Designing a minibinder against an Enterobacterales immunity protein

The target is an immunity protein from Enterobacterales, or possibly one domain of it.

Target sequence: MERIDKNKFKVMLRDESIDDLLTILAPRMPLHRLDPLMIRSRKENITNTELIESFDKLYKAGILITGENGQVAKGPNWDEPEFIKSGKYN

The starting design is a 65-residue minibinder: MTLEELKNLPNPTLEQVESFKEDAKAEIRRNPGKSWSQNAKAYKKFFYAPRLIRLVKERDAAEAQ

The predicted pose of the binder on its target:
């Protein structure tokens, strides 16, 4: 993430799936920052329903969990999304 | 049911906690124009429920042994 420049980060937020974005971003920032970031970047494409359904799916899969302080954290089945592994935005 | 009431249940069933989550999801769906911060109570319920579901499943599995 630290290696992605600002313009590539905006393209990433616009183009990657909600599931993949939440997988990489939700453990890295508080939800009150993540929510507007996701909505602003995809303006008309993310509904509250899509957001909670993606979180619900990721929780059920063990990819994300709720940590001790109520924050979203990496779950036992967490792994980097393919777009990160492939270096798409490097 | 409020989040505080759920937290204080002494031995919630899996059905109760799953229903709590689905109720929170329904509340969020009913307010599509509200952000997380504008509808914080419903989102807090939604994000807390998976933790409790996991704990209840672990408790039930331990009791079955």
């Amino acid at each position: 993430m630290e290696r992605i420049d600002k313009n590539k980060f905006k393209v990433m937020l616009r183009d990657e799936s909600i599931d993949d974005l939440l997988t990489i971003l939700a453990p890295r920032m508080p939800l009150h920052r993540l929510d507007p970031l996701m909505i602003r970047s995809r303006k008309e494409n993310i509904t509250n329903t899509e957001l909670i359904e993606s979180f619900d799916k990721l929780y059920k899969a063990g990819i994300l969990i709720t940590g001790e302080n109520g924050q979203v954290a990496k779950g036992p089945n967490w792994d980097e999304p393919e777009f990160i592994k492939s270096g798409k935005y490097n | 049911m409020t989040l505080e009431e759920l937290k204080n249940l002494p031995n919630p069933t899996l059905e109760q906690v799953e229903s709590f989550k689905e109720d929170a999801k329904a509340e969020i769906r009913r307010n599509p124009g509200k952000s997380w911060s504008q509808n914080a109570k419903a989102y807090k319920k939604f994000f807390y429920a998976p933790r409790l579901i996991r704990l209840v499943k672990e408790r039930d599995a331990a009791e079955a042994q």

The site is mostly helical. It includes the target's hydrophobic L31, I52, F55 and Y59, polar N48 and T49, and acidic D35, E53 and D56. Every structure and binding outcome here is computed, not measured. Each round makes replacements in the binder and compares the result with the working design, the best so far.

Round 1 makes F46L in helix 3, where phenylalanine packs against target I52, F55 and D56. The variant shows better predicted binding and becomes the working design. Leucine keeps only I52, but binder W36 gains target L34 and M38, so the benefit may be indirect.

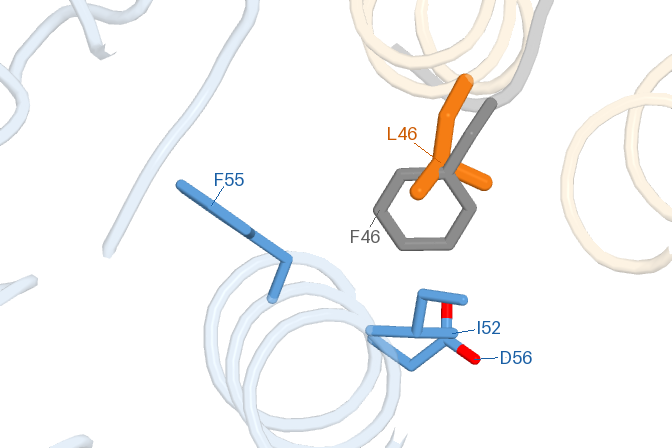
F46L beside target I52, F55 and D56, with the old side chain gray, the new one orange and target residues blue. Each close-up shows one of several predicted models, with close polar atoms joined by dashes; only those that persist from model to model count as bonds in the text.

Round 2 combines S37P, Y43S and L46F in helix 3. S37 hydrogen-bonds to target D35, Y43 touches target L31 and L51 and bonds to N48, and L46 meets target I52. With these installed, the binder is predicted to be far inferior. No reliable pose emerges. Proline cannot donate hydrogen bonds and serine cannot fill a tyrosine's space, so either may contribute.

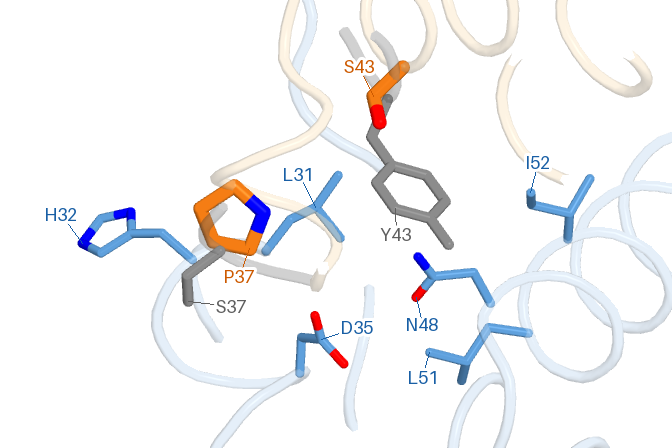
S37P and Y43S with target L31, D35 and N48.

Round 3 makes P50L, where proline rests on target Y59. The predicted verdict is an improved binder, and L50 stays. Leucine still meets Y59, while binder R51 now packs against target T66. Removing a proline may let helix 3 sit more comfortably.

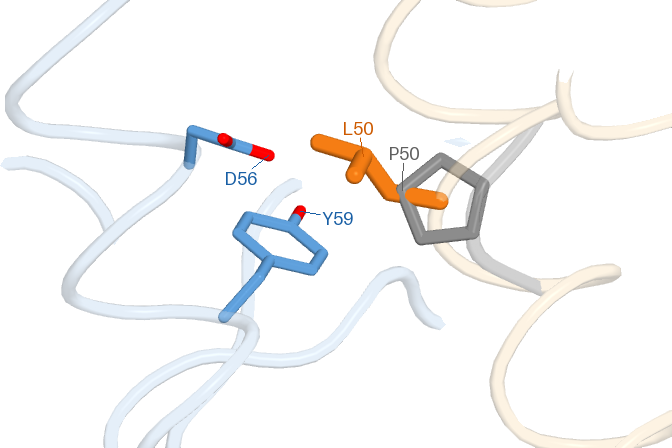
P50L with target D56 and Y59.

Round 4 pairs W36V with L46H. W36 lies across target L34, D35, M38, I46 and L51, while L46 has no consistent partner. The variant shows far poorer predicted binding. H46 bonds to target D56, but V36 reaches only target L31 and D35. Losing the broad indole ring is the likelier cause.

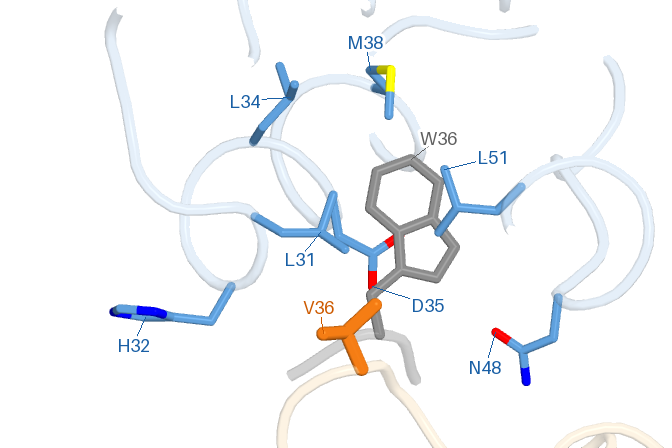
W36V with target L31, L34, D35 and M38.

Round 5 pairs K25H in helix 2 with R51G. K25 packs on target I52 and forms a salt bridge with D56, and R51 contacts target T66. With both installed, the binder is predicted to be superior, and both stay. H25 keeps I52 and hydrogen-bonds to D56, G51 makes little contact, and L50 gains target F55 and D56. Glycine may allow a closer approach, though neither replacement is isolated.

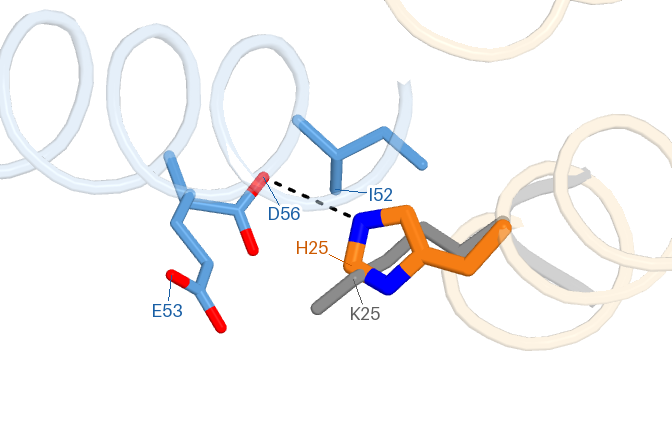
K25H with target I52, E53 and D56.

Round 6 pairs Y43F with R54Y. Y43 touches target L31 and L51 and bonds to N48, and R54 rests on target P76. The predicted verdict is an impaired binder. F43 keeps the packing but lacks the hydroxyl for N48, and Y54 only grazes P76. Either loss could matter.

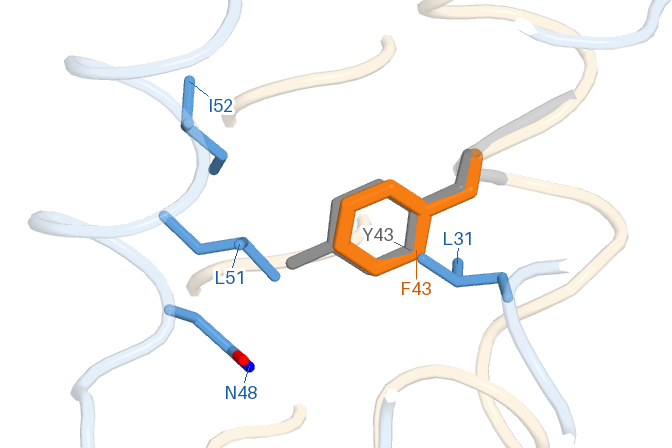
Y43F with target L31, N48 and L51.

Round 7 pairs R29K with R54Q. R29, in helix 2, brushes target T49, I52 and E53, and R54 meets target P76. The variant shows essentially unchanged predicted binding and is not kept. K29 packs on T49 and I52, while Q54 makes little contact. Neither arginine seems essential.

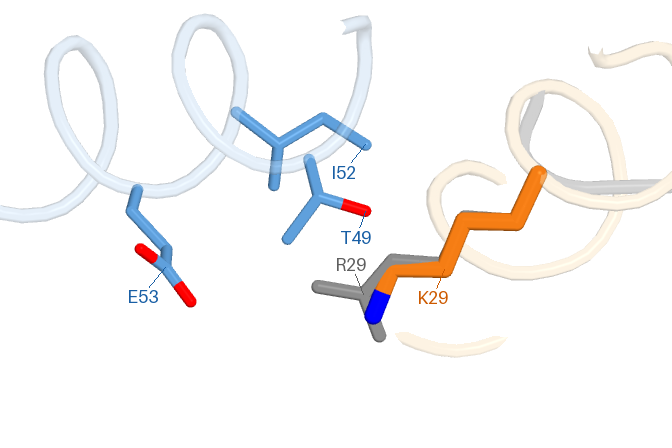
R29K with target T49, I52 and E53.

Round 8 combines R29V, Y43F and L50F. R29 lightly touches the target, Y43 bonds to target N48, and L50 covers target F55, D56 and Y59. With these installed, the binder is expected to be far inferior. V29 remains peripheral and both phenylalanines pack, but Y43's bond disappears, as do those from binder K21 and H25 to D56. Packing apparently cannot make up for these polar links.

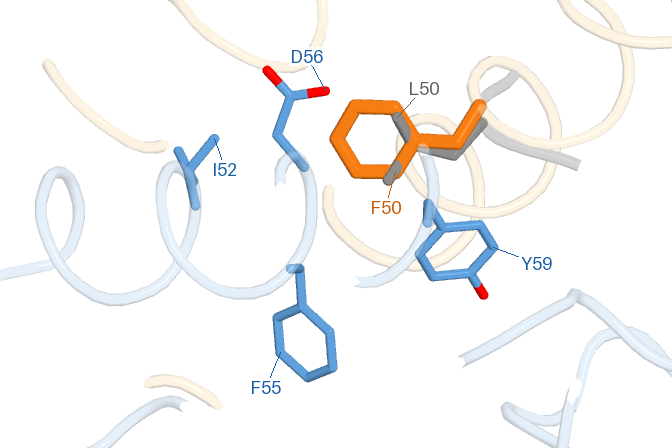
L50F with target F55, D56 and Y59.

Round 9 pairs H25R with Y43N. H25 contacts target I52 and D56, and Y43 contacts target L31, L51 and N48. The predicted verdict is a severely impaired binder. The model finds no convincing placement. Asparagine is probably too short and polar to replace the ring, though arginine may share the blame.

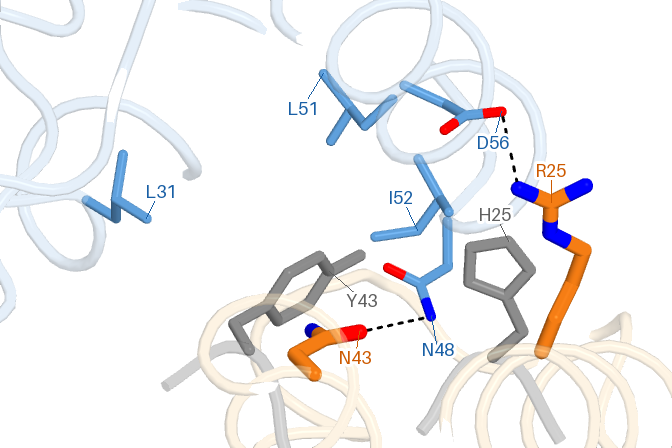
Y43N and H25R with target L31, N48, I52 and D56.

Round 10 pairs H25F with Y43M, replacing residues that hydrogen-bond to target D56 and N48 respectively. The variant shows poorer predicted binding. F25 packs on target I52 and D56, and M43 on target L31, L51 and F55. Both bonds are lost, again suggesting that hydrophobic contact alone is insufficient.

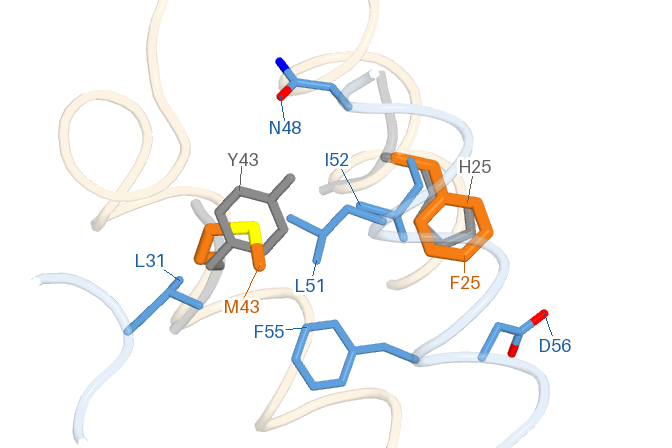
Y43M and H25F with target L31, N48, F55 and D56.

Round 11 makes G51A, where glycine skims target Y59 and T66. With alanine installed, the binder is predicted to be inferior. The contacts are unchanged and do not explain the result.

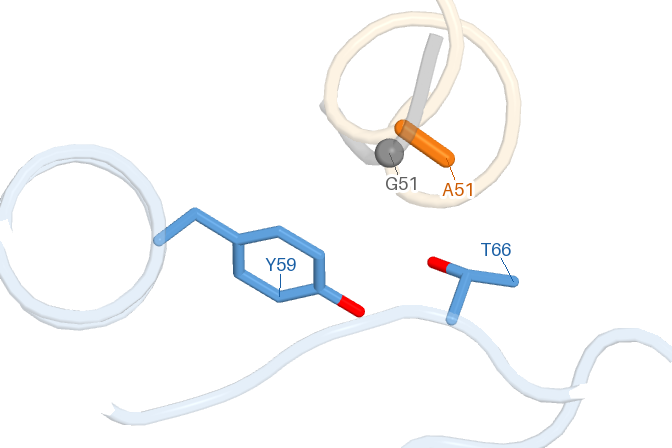
G51A with target Y59 and T66.

Round 12 makes S35G in the loop before helix 3, where serine hydrogen-bonds to target D35. The predicted verdict is an equivalent binder, and serine stays. Glycine hardly touches D35, so the bond appears dispensable.

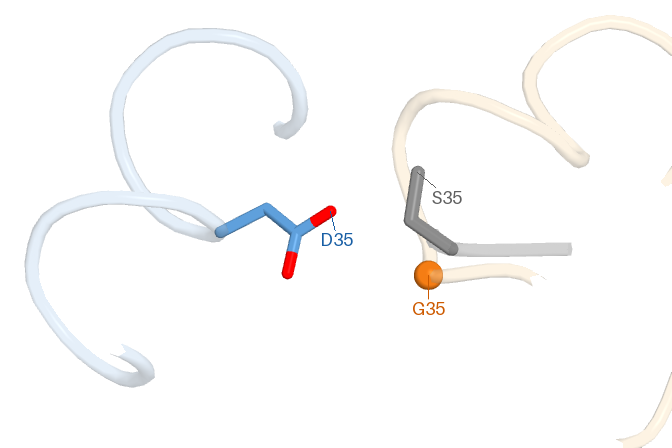
S35G with target D35.

Round 13 pairs I28S with W36I. I28, in helix 2, packs on target N48 and I52, and W36 spans the patch around target L34 and M38. The variant shows far poorer predicted binding. It has no dependable pose, plausibly because two hydrophobic anchors shrink at once.

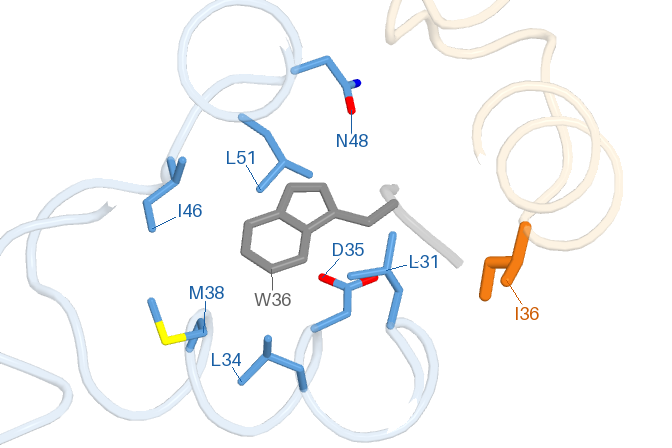
W36I overlaid on the earlier design's pose, with target L31, L34, M38 and L51.

Round 14 makes L50Q, where leucine covers target F55, D56 and Y59. With glutamine installed, the binder is predicted to be equivalent, and leucine stays. Q50 keeps Y59 and bonds to D56, while binder K21 loses its salt bridge there. The gains and losses may cancel.

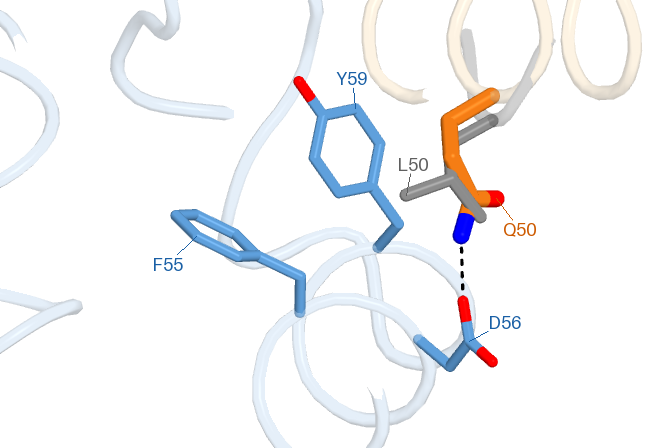
L50Q with target F55, D56 and Y59.

Round 15 makes K21E in helix 2, where lysine pairs with target D56. The predicted verdict is an impaired binder. Glutamate puts a negative charge beside D56, and L50 loses its packing on target F55 and D56. Repulsion is the likely cause.

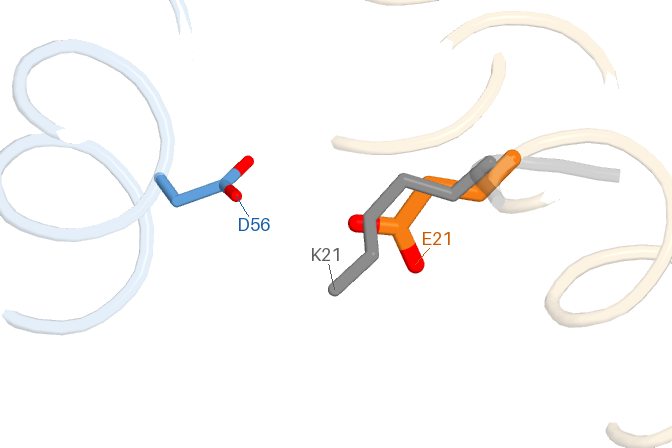
K21E with target D56.

Round 16 combines H25K, S35G and L46F. H25 bonds to target D56, S35 bonds to target D35, and L46 grazes target I52 and D56. The variant shows better predicted binding, and all three stay. K25 forms salt bridges with target E53 and D56, and F46 covers I52, F55 and D56, though W36 loses some packing. Since S35G alone was neutral, the two restored starting residues probably help, suggesting that their value depends on their surroundings.

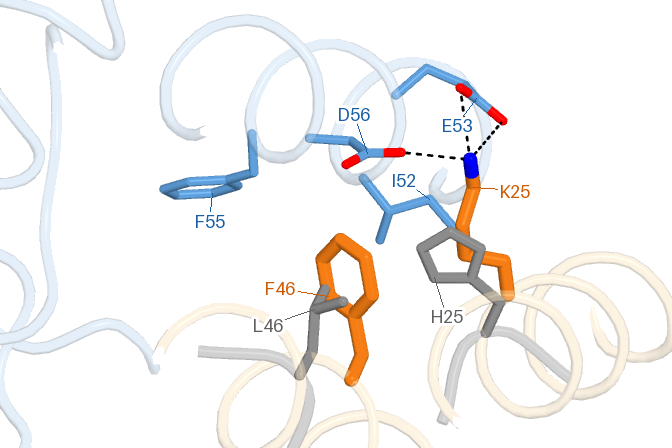
H25K and L46F with target I52, E53, F55 and D56.

Round 17 pairs P32S with L50Y. P32, in the loop, brushes target N48, and L50 packs on target D56 and Y59. With both installed, the binder is predicted to be superior, and both stay. S32 hydrogen-bonds to target N48 and T49, while Y50 keeps the packing and bonds to D56. Freeing a backbone NH and adding hydroxyls could each help.

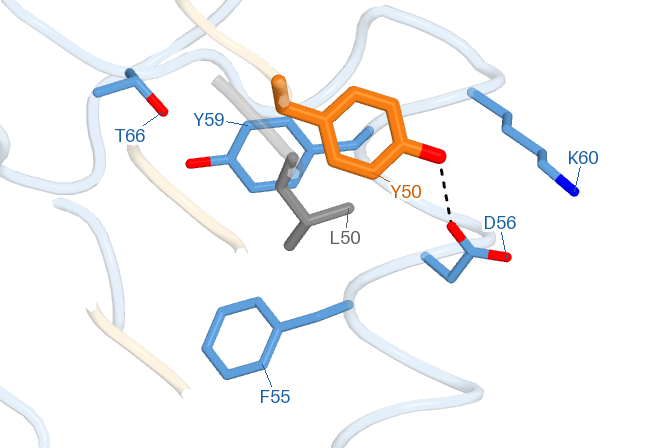
L50Y with target F55, D56 and Y59.

Round 18 pairs N31G with Y43H. The backbone of N31, in helix 2, bonds to target N48, and Y43 bonds to N48 while packing on target L31, L51 and I52. The predicted verdict is a severely impaired binder. G31 keeps its bond, but H43 retains only L31, and S32 loses its bonds to N48. The smaller ring probably fits poorly, and glycine may loosen the neighboring loop.

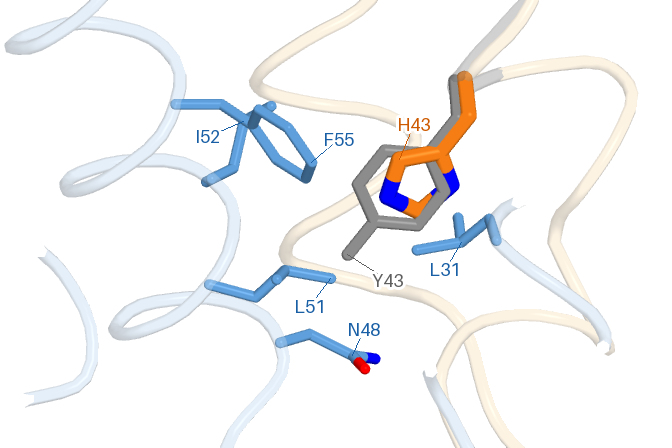
Y43H with target L31, N48, L51 and I52.

Round 19 pairs S32D with K34F in the loop. S32 bonds to target N48 and T49, and K34's backbone bonds to N48. The variant shows poorer predicted binding. D32 still bonds to both and F34 keeps its backbone bond, but the backbone pairing between binder residue 32 and N48 disappears, as does binder N39's bond to N48. The loop's fit may be disturbed.

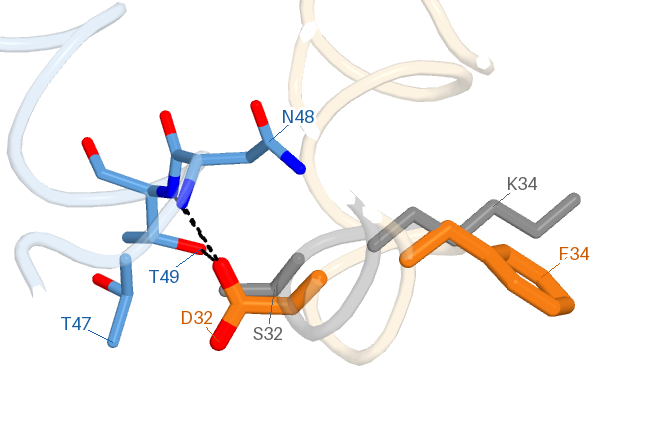
S32D and K34F with target T47, N48 and T49.

The best design comes from round 17 and differs from the start by P32S, S35G, P50Y and R51G. Its modelled interface is confident, and its predicted binding is far better than the starting design's.

Final sequence: MTLEELKNLPNPTLEQVESFKEDAKAEIRRNSGKGWSQNAKAYKKFFYAYGLIRLVKERDAAEAQ

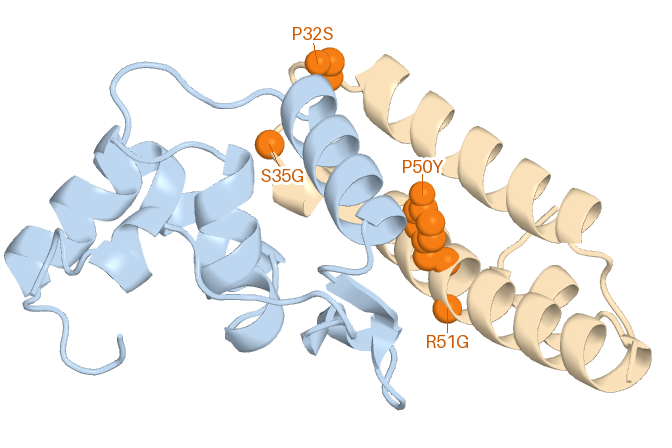
The final complex, with the target pale blue, the binder pale orange and side chains that differ from the start as orange spheres.

For this target, the predictions favor large hydrophobic side chains with well-placed polar groups. Binder W36 covers target L31, L34, M38 and L51, and binder Y43 packs while bonding to target N48. Every variant replacing either fares worse, although always alongside other replacements. Binder I28 and F46 cover target I52, with leucine also workable at 46. Binder F47, never varied, meets target F55, Y59 and V72.

Around this core, the predictions favor lysines at binder positions 21 and 25 facing target D56 and E53, with histidine also workable at 25. They favor a loop with S32 bonding to target N48 and T49, tyrosine at 50 reaching target D56 and Y59, and glycine over alanine at 51. Binder positions 29, 35 and 54 tolerate some change. The predictions argue against shrinking the anchors, trading the bonds to N48 and D56 for packing alone, or placing a negative charge beside D56.